Side-chain swaps in a nanobody against a DUF488 protein

The target was a DUF488 domain-containing protein from a candidate division Zixibacteria bacterium.

Target sequence: MGTIYTAGYGSISIDLFFSLLKRQKIKILIDIRSRPYSKSRPEYRKQALEKFAGKEGIEYRFLGDKLGGRPNDGAYYHSDGSVKYQLLRKSPAYKEGIAELVALAETSDLCIMCAESLPQRCHRGFLVSETLYRMGIETRHILHEGRLIEHGKLRHEFKAGQIDLL

Starting nanobody, numbered sequentially rather than by an antibody scheme: EVQLVESGGGLVQAGGSLRLSCVASGIISSRSIMAWYRQPPGNERDWVATIVRGRQAYADSVKGRFTVSRDNAKNTLYLQMNSLEPEDTATYYCWDFPGDIWGQGTLVTVSS

Predicted complex (target, then binder):
């Protein structure tokens, strides 16, 4: 099975973002944003991002419909607007998204992505990578300075309420 | 409906071996992730080993002693447990994902 990486583009250029991916020889970029849109960063909109990835020899896949951090169904929200991640991770769509992600990783190194630069502040870290970790699948977070950190080592930085209780 | 049934648990002396089996009844997806978990007495359920089509993974506490394997023709997941220690005493559960289906568990007791 290939390696599952994660990255968030934050404020870095699309050229720098892809240089980080290519350094790890990533073949597939998995977009897990619920809304793959940005008014201020048009280069990261779904269609533009997919085209850029293709030119860089990286396959783009959208899984934000299953692995997105802000679901459409209001049942997944507390009254203050925050997401019920404990409930979300049990949804059929989320489980199928995880299974699909793992299947894609069987033959290729891939990277899941979102907008937030810090994995401890993004559902890619405290939800998706944490789900994989708890089933014995390690992920590596790519930081903007080019450093890699294994999810198991990063878990100490998550807030207690963000990590799911089994 | 898929059901998972574990077997092979029992009482064994420290240093001994056991082989657990988990038989699935029904259709298991080719993309299924299968795993073993264990629940020591009075404790939470802990991850032990996972098998995905091309790879096995193990918890540090069992690495080198336990081996997970899958026989697709028999629709069966195995856990070979060698060099057993008293700390391995637990109820062992088989798990299938994304179905999120658990077996009933099989008790393993390791005496000192």

All structures and effects were computed, not measured, with each outcome drawn from a comparison of predicted interfaces.

The first variant was Ile33Lys/Pro98Arg/Asp100Ser. In the parent, Ile33 of CDR1 lay against target Val102 and Met135, while in CDR3 Pro98 touched target Lys95 and Ala99, and Asp100 formed a salt bridge with that lysine. Predicted affinity decreased sharply, and no reliable binding geometry emerged. Placing a charge against nonpolar residues and making the loop beside Lys95 more positive may both have contributed.

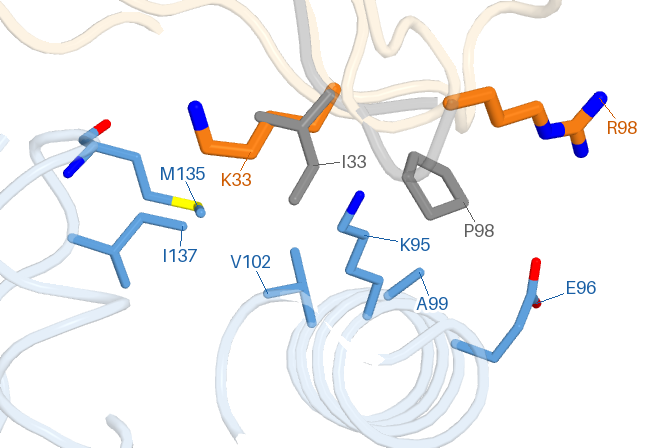
Ile33Lys and Pro98Arg overlaid on the parent's pose, with old side chains gray, new ones orange and target residues, including Lys95, Val102 and Met135, blue. Dashes in these pictures mark polar contacts in a single prediction; some don't hold up in repeat predictions, and the text doesn't count them.

Gly54Ser changed a CDR2 residue that had no persistent contact with the target. The variant ranked higher and became the parent. Serine made no lasting contact either, so the contacts did not explain the gain, although replacing a flexible glycine may have steadied the loop.

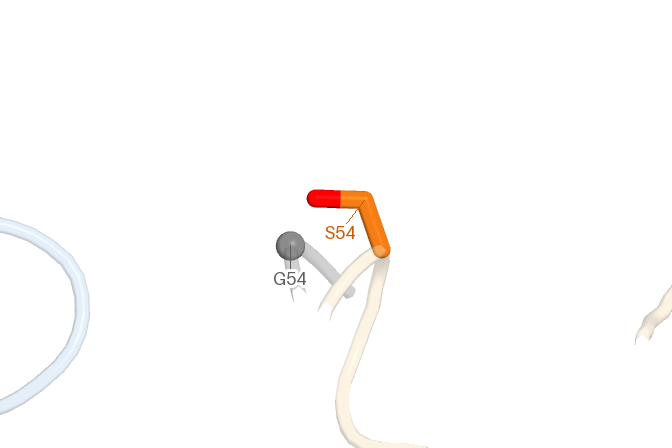
Gly54Ser, with no target residue near enough to be drawn.

Phe97Leu/Gly99Lys/Asp100Ala altered CDR3. Phe97 had rested on target Lys95, Ile98 and Met135, Gly99 had no regular partner, and Asp100 paired with target Lys90 and Lys95. The combination was predicted to be strongly deleterious. The nanobody could not be placed with confidence, perhaps because it had lost an aromatic ring and gained net positive charge near the target's lysines.

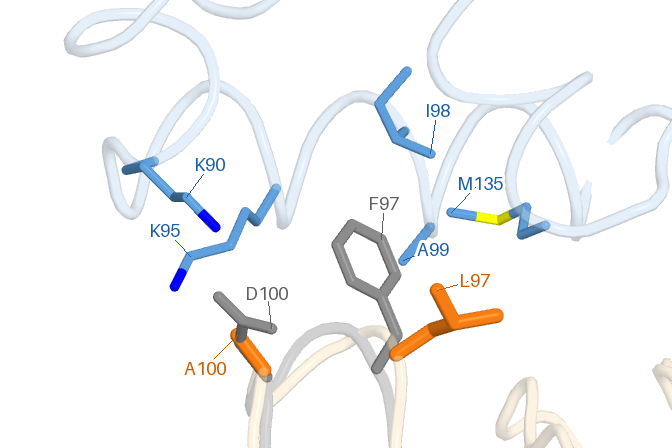
Phe97Leu and Asp100Ala overlaid on the parent's pose, near target Lys90, Lys95, Ile98 and Met135.

In Ala57Met/Pro98His/Gly99Ser, the replaced CDR2 alanine had grazed target Gly136, the proline had touched target Lys95 and Ala99, and the glycine had no consistent contact. The modelled interaction became much weaker. Met57 reached target Met1 and Ile137, His98 made a backbone hydrogen bond to target Lys95, and Ser99 brushed the same lysine. Binder Asp100 lost its salt bridge there, a possible cost, but no single swap could be blamed.

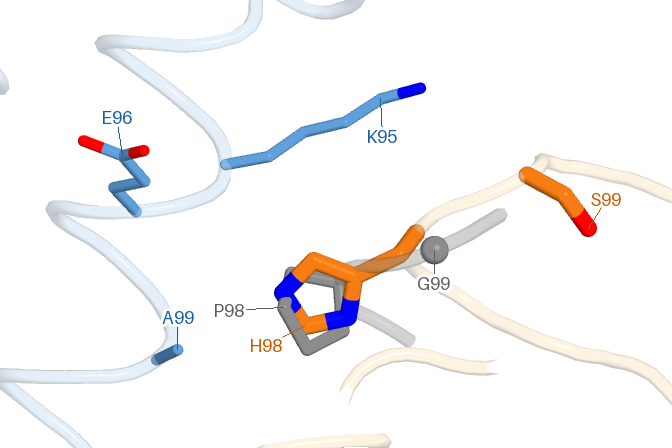
Pro98His and Gly99Ser beside target Lys95, Glu96 and Ala99.

Thr50Arg/Val52Arg/Pro98Tyr replaced the same proline and two CDR2 residues. Thr50 had hydrogen-bonded to the backbone of target Met135, and Val52 had leaned on target Val102 and Glu106. This variant ranked far below the parent. Arg50 kept the hydrogen bond, Arg52 formed a salt bridge with Glu106, and Tyr98 made a backbone hydrogen bond to target Lys95. However, the nanobody shifted and its Asp100 left Lys95, suggesting that the larger side chains did not fit the original arrangement.

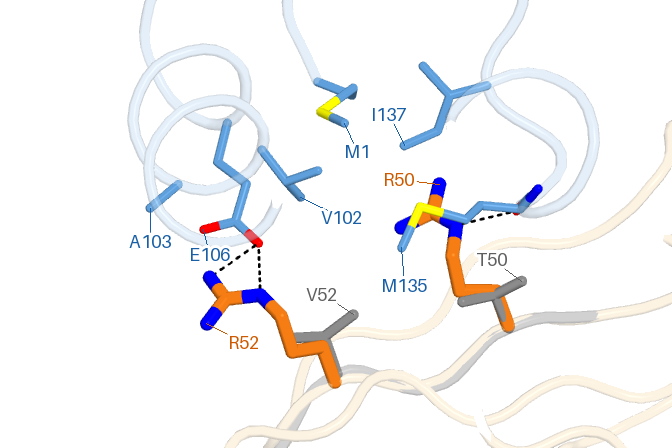
Val52Arg and Thr50Arg near target Val102, Glu106, Met135 and Ile137, with the parent overlaid on the variant's pose.

Next came Arg31Ile/Thr50Phe/Arg55Asp. Arg31 of CDR1 had contacted target Ala99 and Glu100, Thr50 held its bond to the target backbone, and Arg55 of CDR2 skimmed target Met1, Gly2 and Glu106. Predicted affinity fell steeply, leaving no dependable model of the complex. A phenylalanine side chain cannot replace threonine's hydrogen bond, and an aspartate might be repelled by Glu106, so either could have mattered.

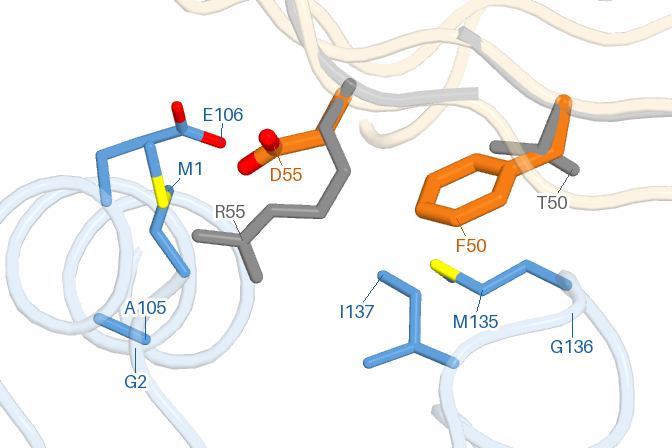
Thr50Phe and Arg55Asp overlaid on the parent's pose, near target Met1, Gly2, Glu106 and Met135.

Phe97Trp enlarged the CDR3 ring that sat against target Lys95, Ile98 and Met135. The swap was predicted to be deleterious. Tryptophan kept those partners, reached target Arg89, Tyr94 and Thr131, and hydrogen-bonded to the Lys95 backbone, while binder Asp100 gained a salt bridge with Arg89. These added contacts did not account for the decline. The double ring may simply have been too bulky to sit comfortably.

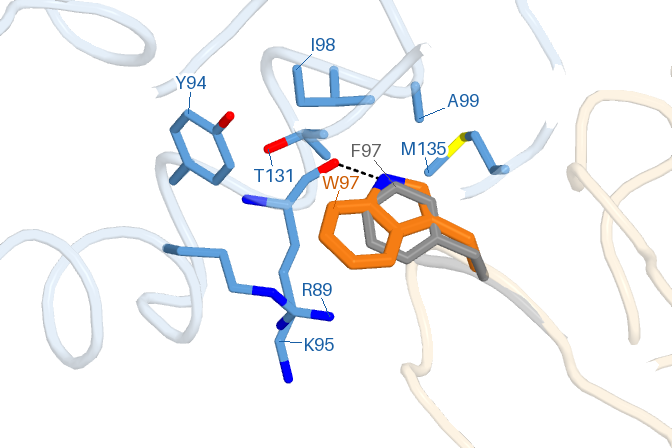
Phe97Trp among target Arg89, Tyr94, Lys95, Ile98, Thr131 and Met135.

Pro98Asp exchanged only the CDR3 proline that touched target Lys95 and Ala99. The variant ranked much lower, and its position on the target was uncertain. Although the lysine might seem a good partner for an acid, target Glu96 was also close. Repulsion from that glutamate, together with the cost of stripping water from a carboxylate against the helix, offered a plausible reason.

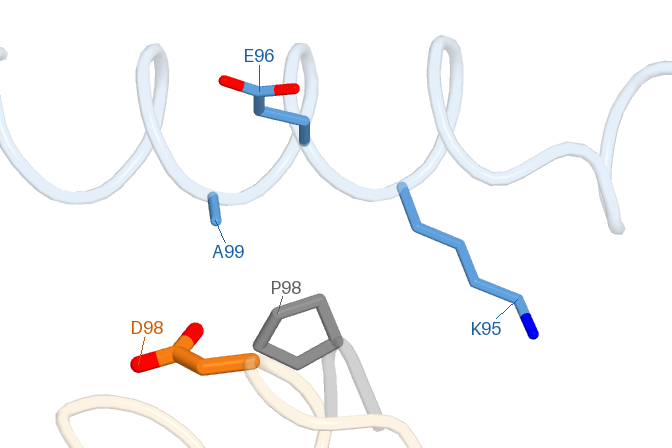
Pro98Asp beside target Lys95, Glu96 and Ala99.

Phe97Tyr added a hydroxyl to the ring lying on target Lys95, Ile98 and Met135. Predicted affinity increased, and the swap was carried forward alongside Gly54Ser. Tyrosine touched the same residues with no new hydrogen bond to the target, so the reason was not evident from its contacts. It may have preserved the fit of a single six-membered ring while presenting a more polar edge to water.

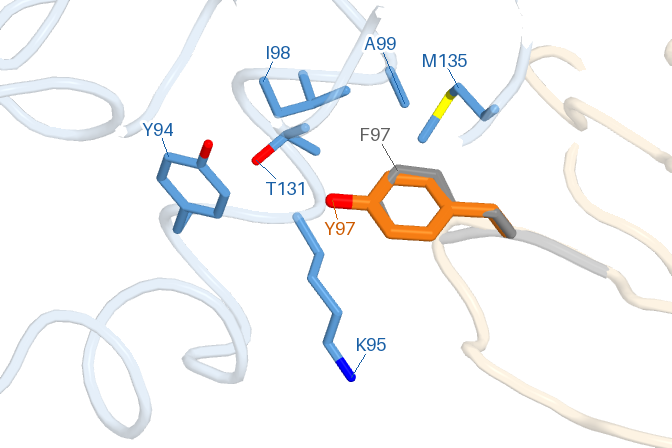
Phe97Tyr among target Tyr94, Lys95, Ile98, Thr131 and Met135.

Gln56Ile replaced a CDR2 residue that had no stable partner on the target. The swap was predicted to be neutral, and the parent was retained. Isoleucine likewise stayed out of contact, consistent with a position that contributed little to recognition.

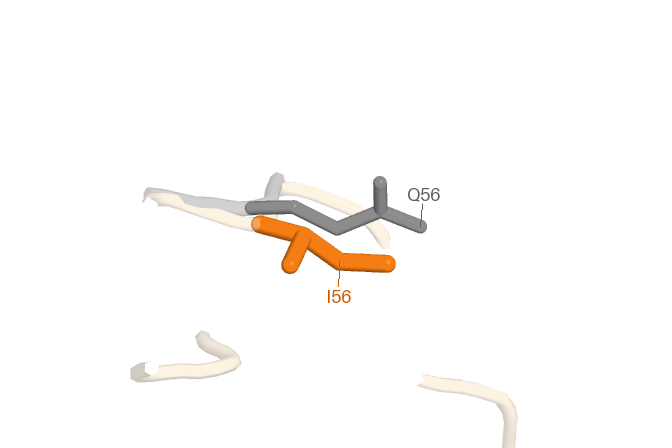
Gln56Ile, with no target residue close enough to be shown.

Val52His/Arg53Lys/Asp100Trp involved both CDR2 and CDR3. Val52 had touched target Val102 and Glu106, while Arg53 and Asp100 formed salt bridges with target Glu106 and Lys95, respectively. The modelled interaction weakened greatly, and no trustworthy pose was found. Crowding at binder position 52 or disturbance of the charge pairs could have been responsible.

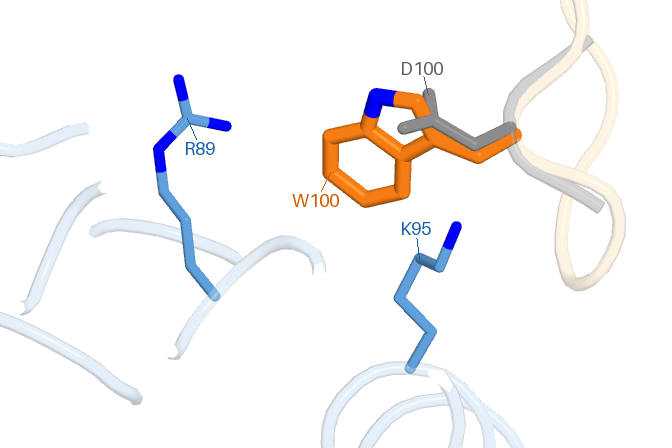
Asp100Trp overlaid on the parent's pose, near target Arg89 and Lys95.

Val52Ile/Ala57Ser/Tyr97His changed that valine again, along with the alanine grazing target Gly136 and the tyrosine on target Lys95, Ile98 and Met135. A large drop in predicted affinity followed. Ile52 extended to target Met1 and Ile137, and Ser57 and His97 hydrogen-bonded to the backbones of Gly136 and Lys95, respectively. Meanwhile binder Arg31 lost touch with target Ala99 and Glu100, and binder Pro98 with Ala99. The new polar bonds may have been poor compensation for looser packing along the helix.

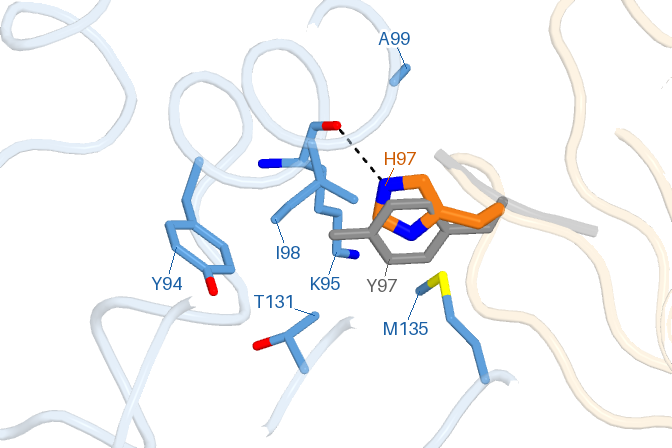
Tyr97His among target Tyr94, Lys95, Ile98, Ala99 and Met135.

Val52Ala/Gln56Ile/Pro98Leu shortened the valine on target Val102 and Glu106, replaced the noncontacting glutamine, and exchanged the proline that now touched target Lys95, Glu96 and Ala99. The combination was predicted to be beneficial and became the parent. Leu98 kept the proline's partners and added a backbone hydrogen bond to Lys95. Ala52 made only light contact, but binder Ser54 now hydrogen-bonded to Glu106, and binder Arg55 to the backbone of target Gly2.

The smaller residue at position 52 may have let CDR2 settle differently, although its effect could not be separated from that of Leu98, and Gln56Ile alone had been neutral. The gain came despite the loss of binder Asp100's salt bridge and of a hydrogen bond from framework Tyr37 to the backbone of target Arg134.

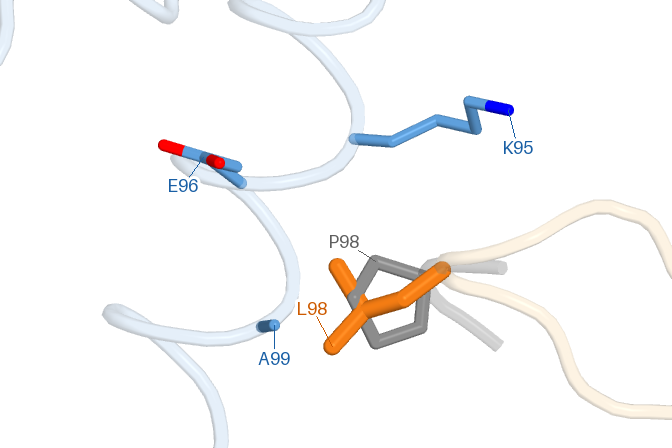
Pro98Leu beside target Lys95, Glu96 and Ala99.

Ala52Gly removed the CDR2 methyl group that lightly touched target Val102 and Glu106. The variant ranked far lower. Gly52 retained only a glancing contact with Glu106, and binder Arg53 and Arg55 gained backbone hydrogen bonds to that glutamate. Binder Arg31, however, lost its contacts with target Ala99 and Ala103 and a salt bridge with target Glu100. The methyl group may have served as a spacer or restrained the loop, keeping CDR1 and CDR2 engaged together.

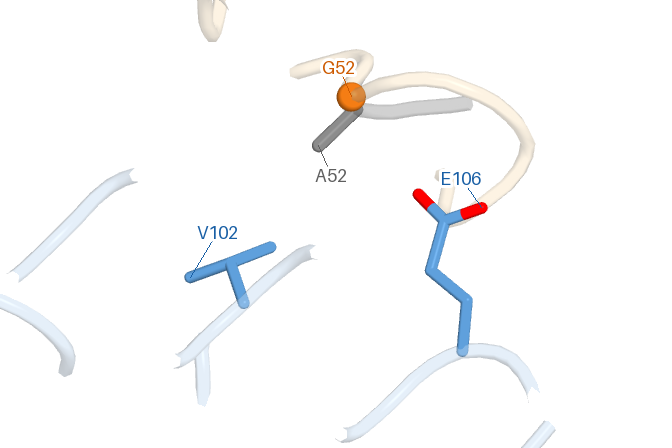
Ala52Gly beside target Val102 and Glu106.

Ile33Tyr put an aromatic ring in CDR1, where isoleucine had nestled among target Ala99, Val102 and Met135. The swap was predicted to be highly deleterious, and the complex could not be modelled with any certainty. This nonpolar patch probably had room for a compact aliphatic side chain but not for a long ring with a polar tip.

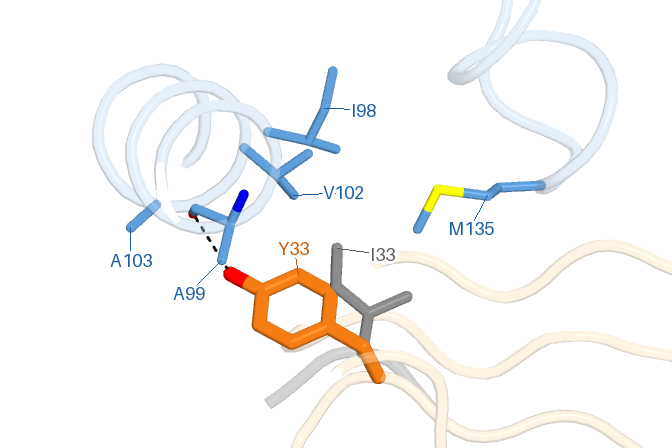
Ile33Tyr near target Ile98, Ala99, Val102, Ala103 and Met135.

In Ala52Thr/Ser54Pro/Leu98Ile, the alanine had brushed target Val102 and Glu106, the serine had hydrogen-bonded to Glu106, and the leucine had covered target Lys95, Glu96 and Ala99. The modelled interaction was far weaker than the parent's. Thr52 rested on Val102, and Pro54 touched target Met1 and Glu106 without the serine's hydrogen bonds. Binder Ile98 kept the backbone bond to Lys95 but packed only against Ala99, and binder Trp95 lost contact with target Met135. Proline's inability to donate hydrogen bonds and the branching near the backbone at positions 52 and 98 were all possible causes.

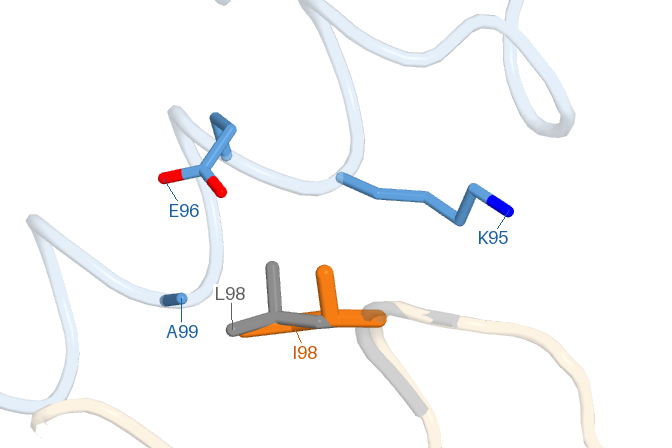
Leu98Ile beside target Lys95, Glu96 and Ala99.

The best design overall was therefore Val52Ala/Gly54Ser/Gln56Ile/Phe97Tyr/Pro98Leu. It ranked far higher than the starting nanobody, and its interface was predicted with confidence.

Final sequence: EVQLVESGGGLVQAGGSLRLSCVASGIISSRSIMAWYRQPPGNERDWVATIARSRIAYADSVKGRFTVSRDNAKNTLYLQMNSLEPEDTATYYCWDYLGDIWGQGTLVTVSS

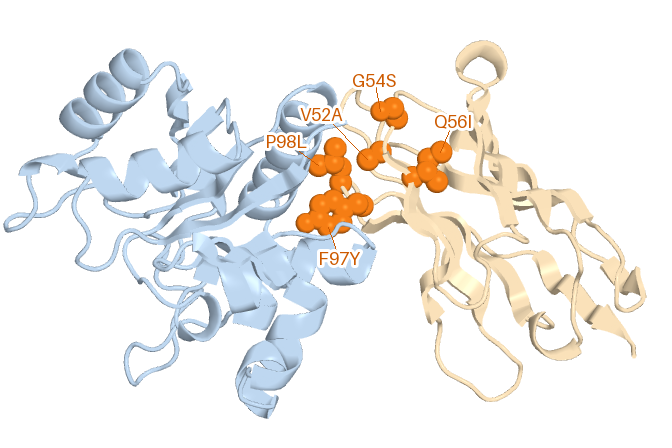
The whole final complex, with the target pale blue, the nanobody pale orange and the side chains that differ from the start as orange spheres.

Against this target, the predictions favored a binder that covered the nonpolar helical surface of target Ile98, Ala99, Val102 and Met135 with well-fitted side chains. Binder Ile33, Trp47, Trp95, Tyr97 and Leu98 supplied that cover. Position 33 suited a compact aliphatic residue, and at position 97 tyrosine ranked above phenylalanine, which ranked above tryptophan. Leucine at 98 and alanine at 52 were favored as part of a combined change.

Around this core, the favored design used polar contacts: binder Thr50 and Arg55 bonded to the target backbone, binder Ser54 to target Glu106, and binder Arg31 paired with target Glu100. Of these positions, only 54 was changed in isolation. Binder position 56 accepted either glutamine or isoleucine, and the salt bridge from binder Asp100 was dispensable in the best design.

The predictions most clearly disfavored tyrosine at binder position 33, glycine at 52, aspartate at 98 and, less severely, tryptophan at 97. Every combination that enlarged position 50 or 52 also ranked far lower. Added contacts often accompanied lower predicted affinity, which suggested that a fit keeping all three CDR loops seated mattered more than extra reach from any one side chain.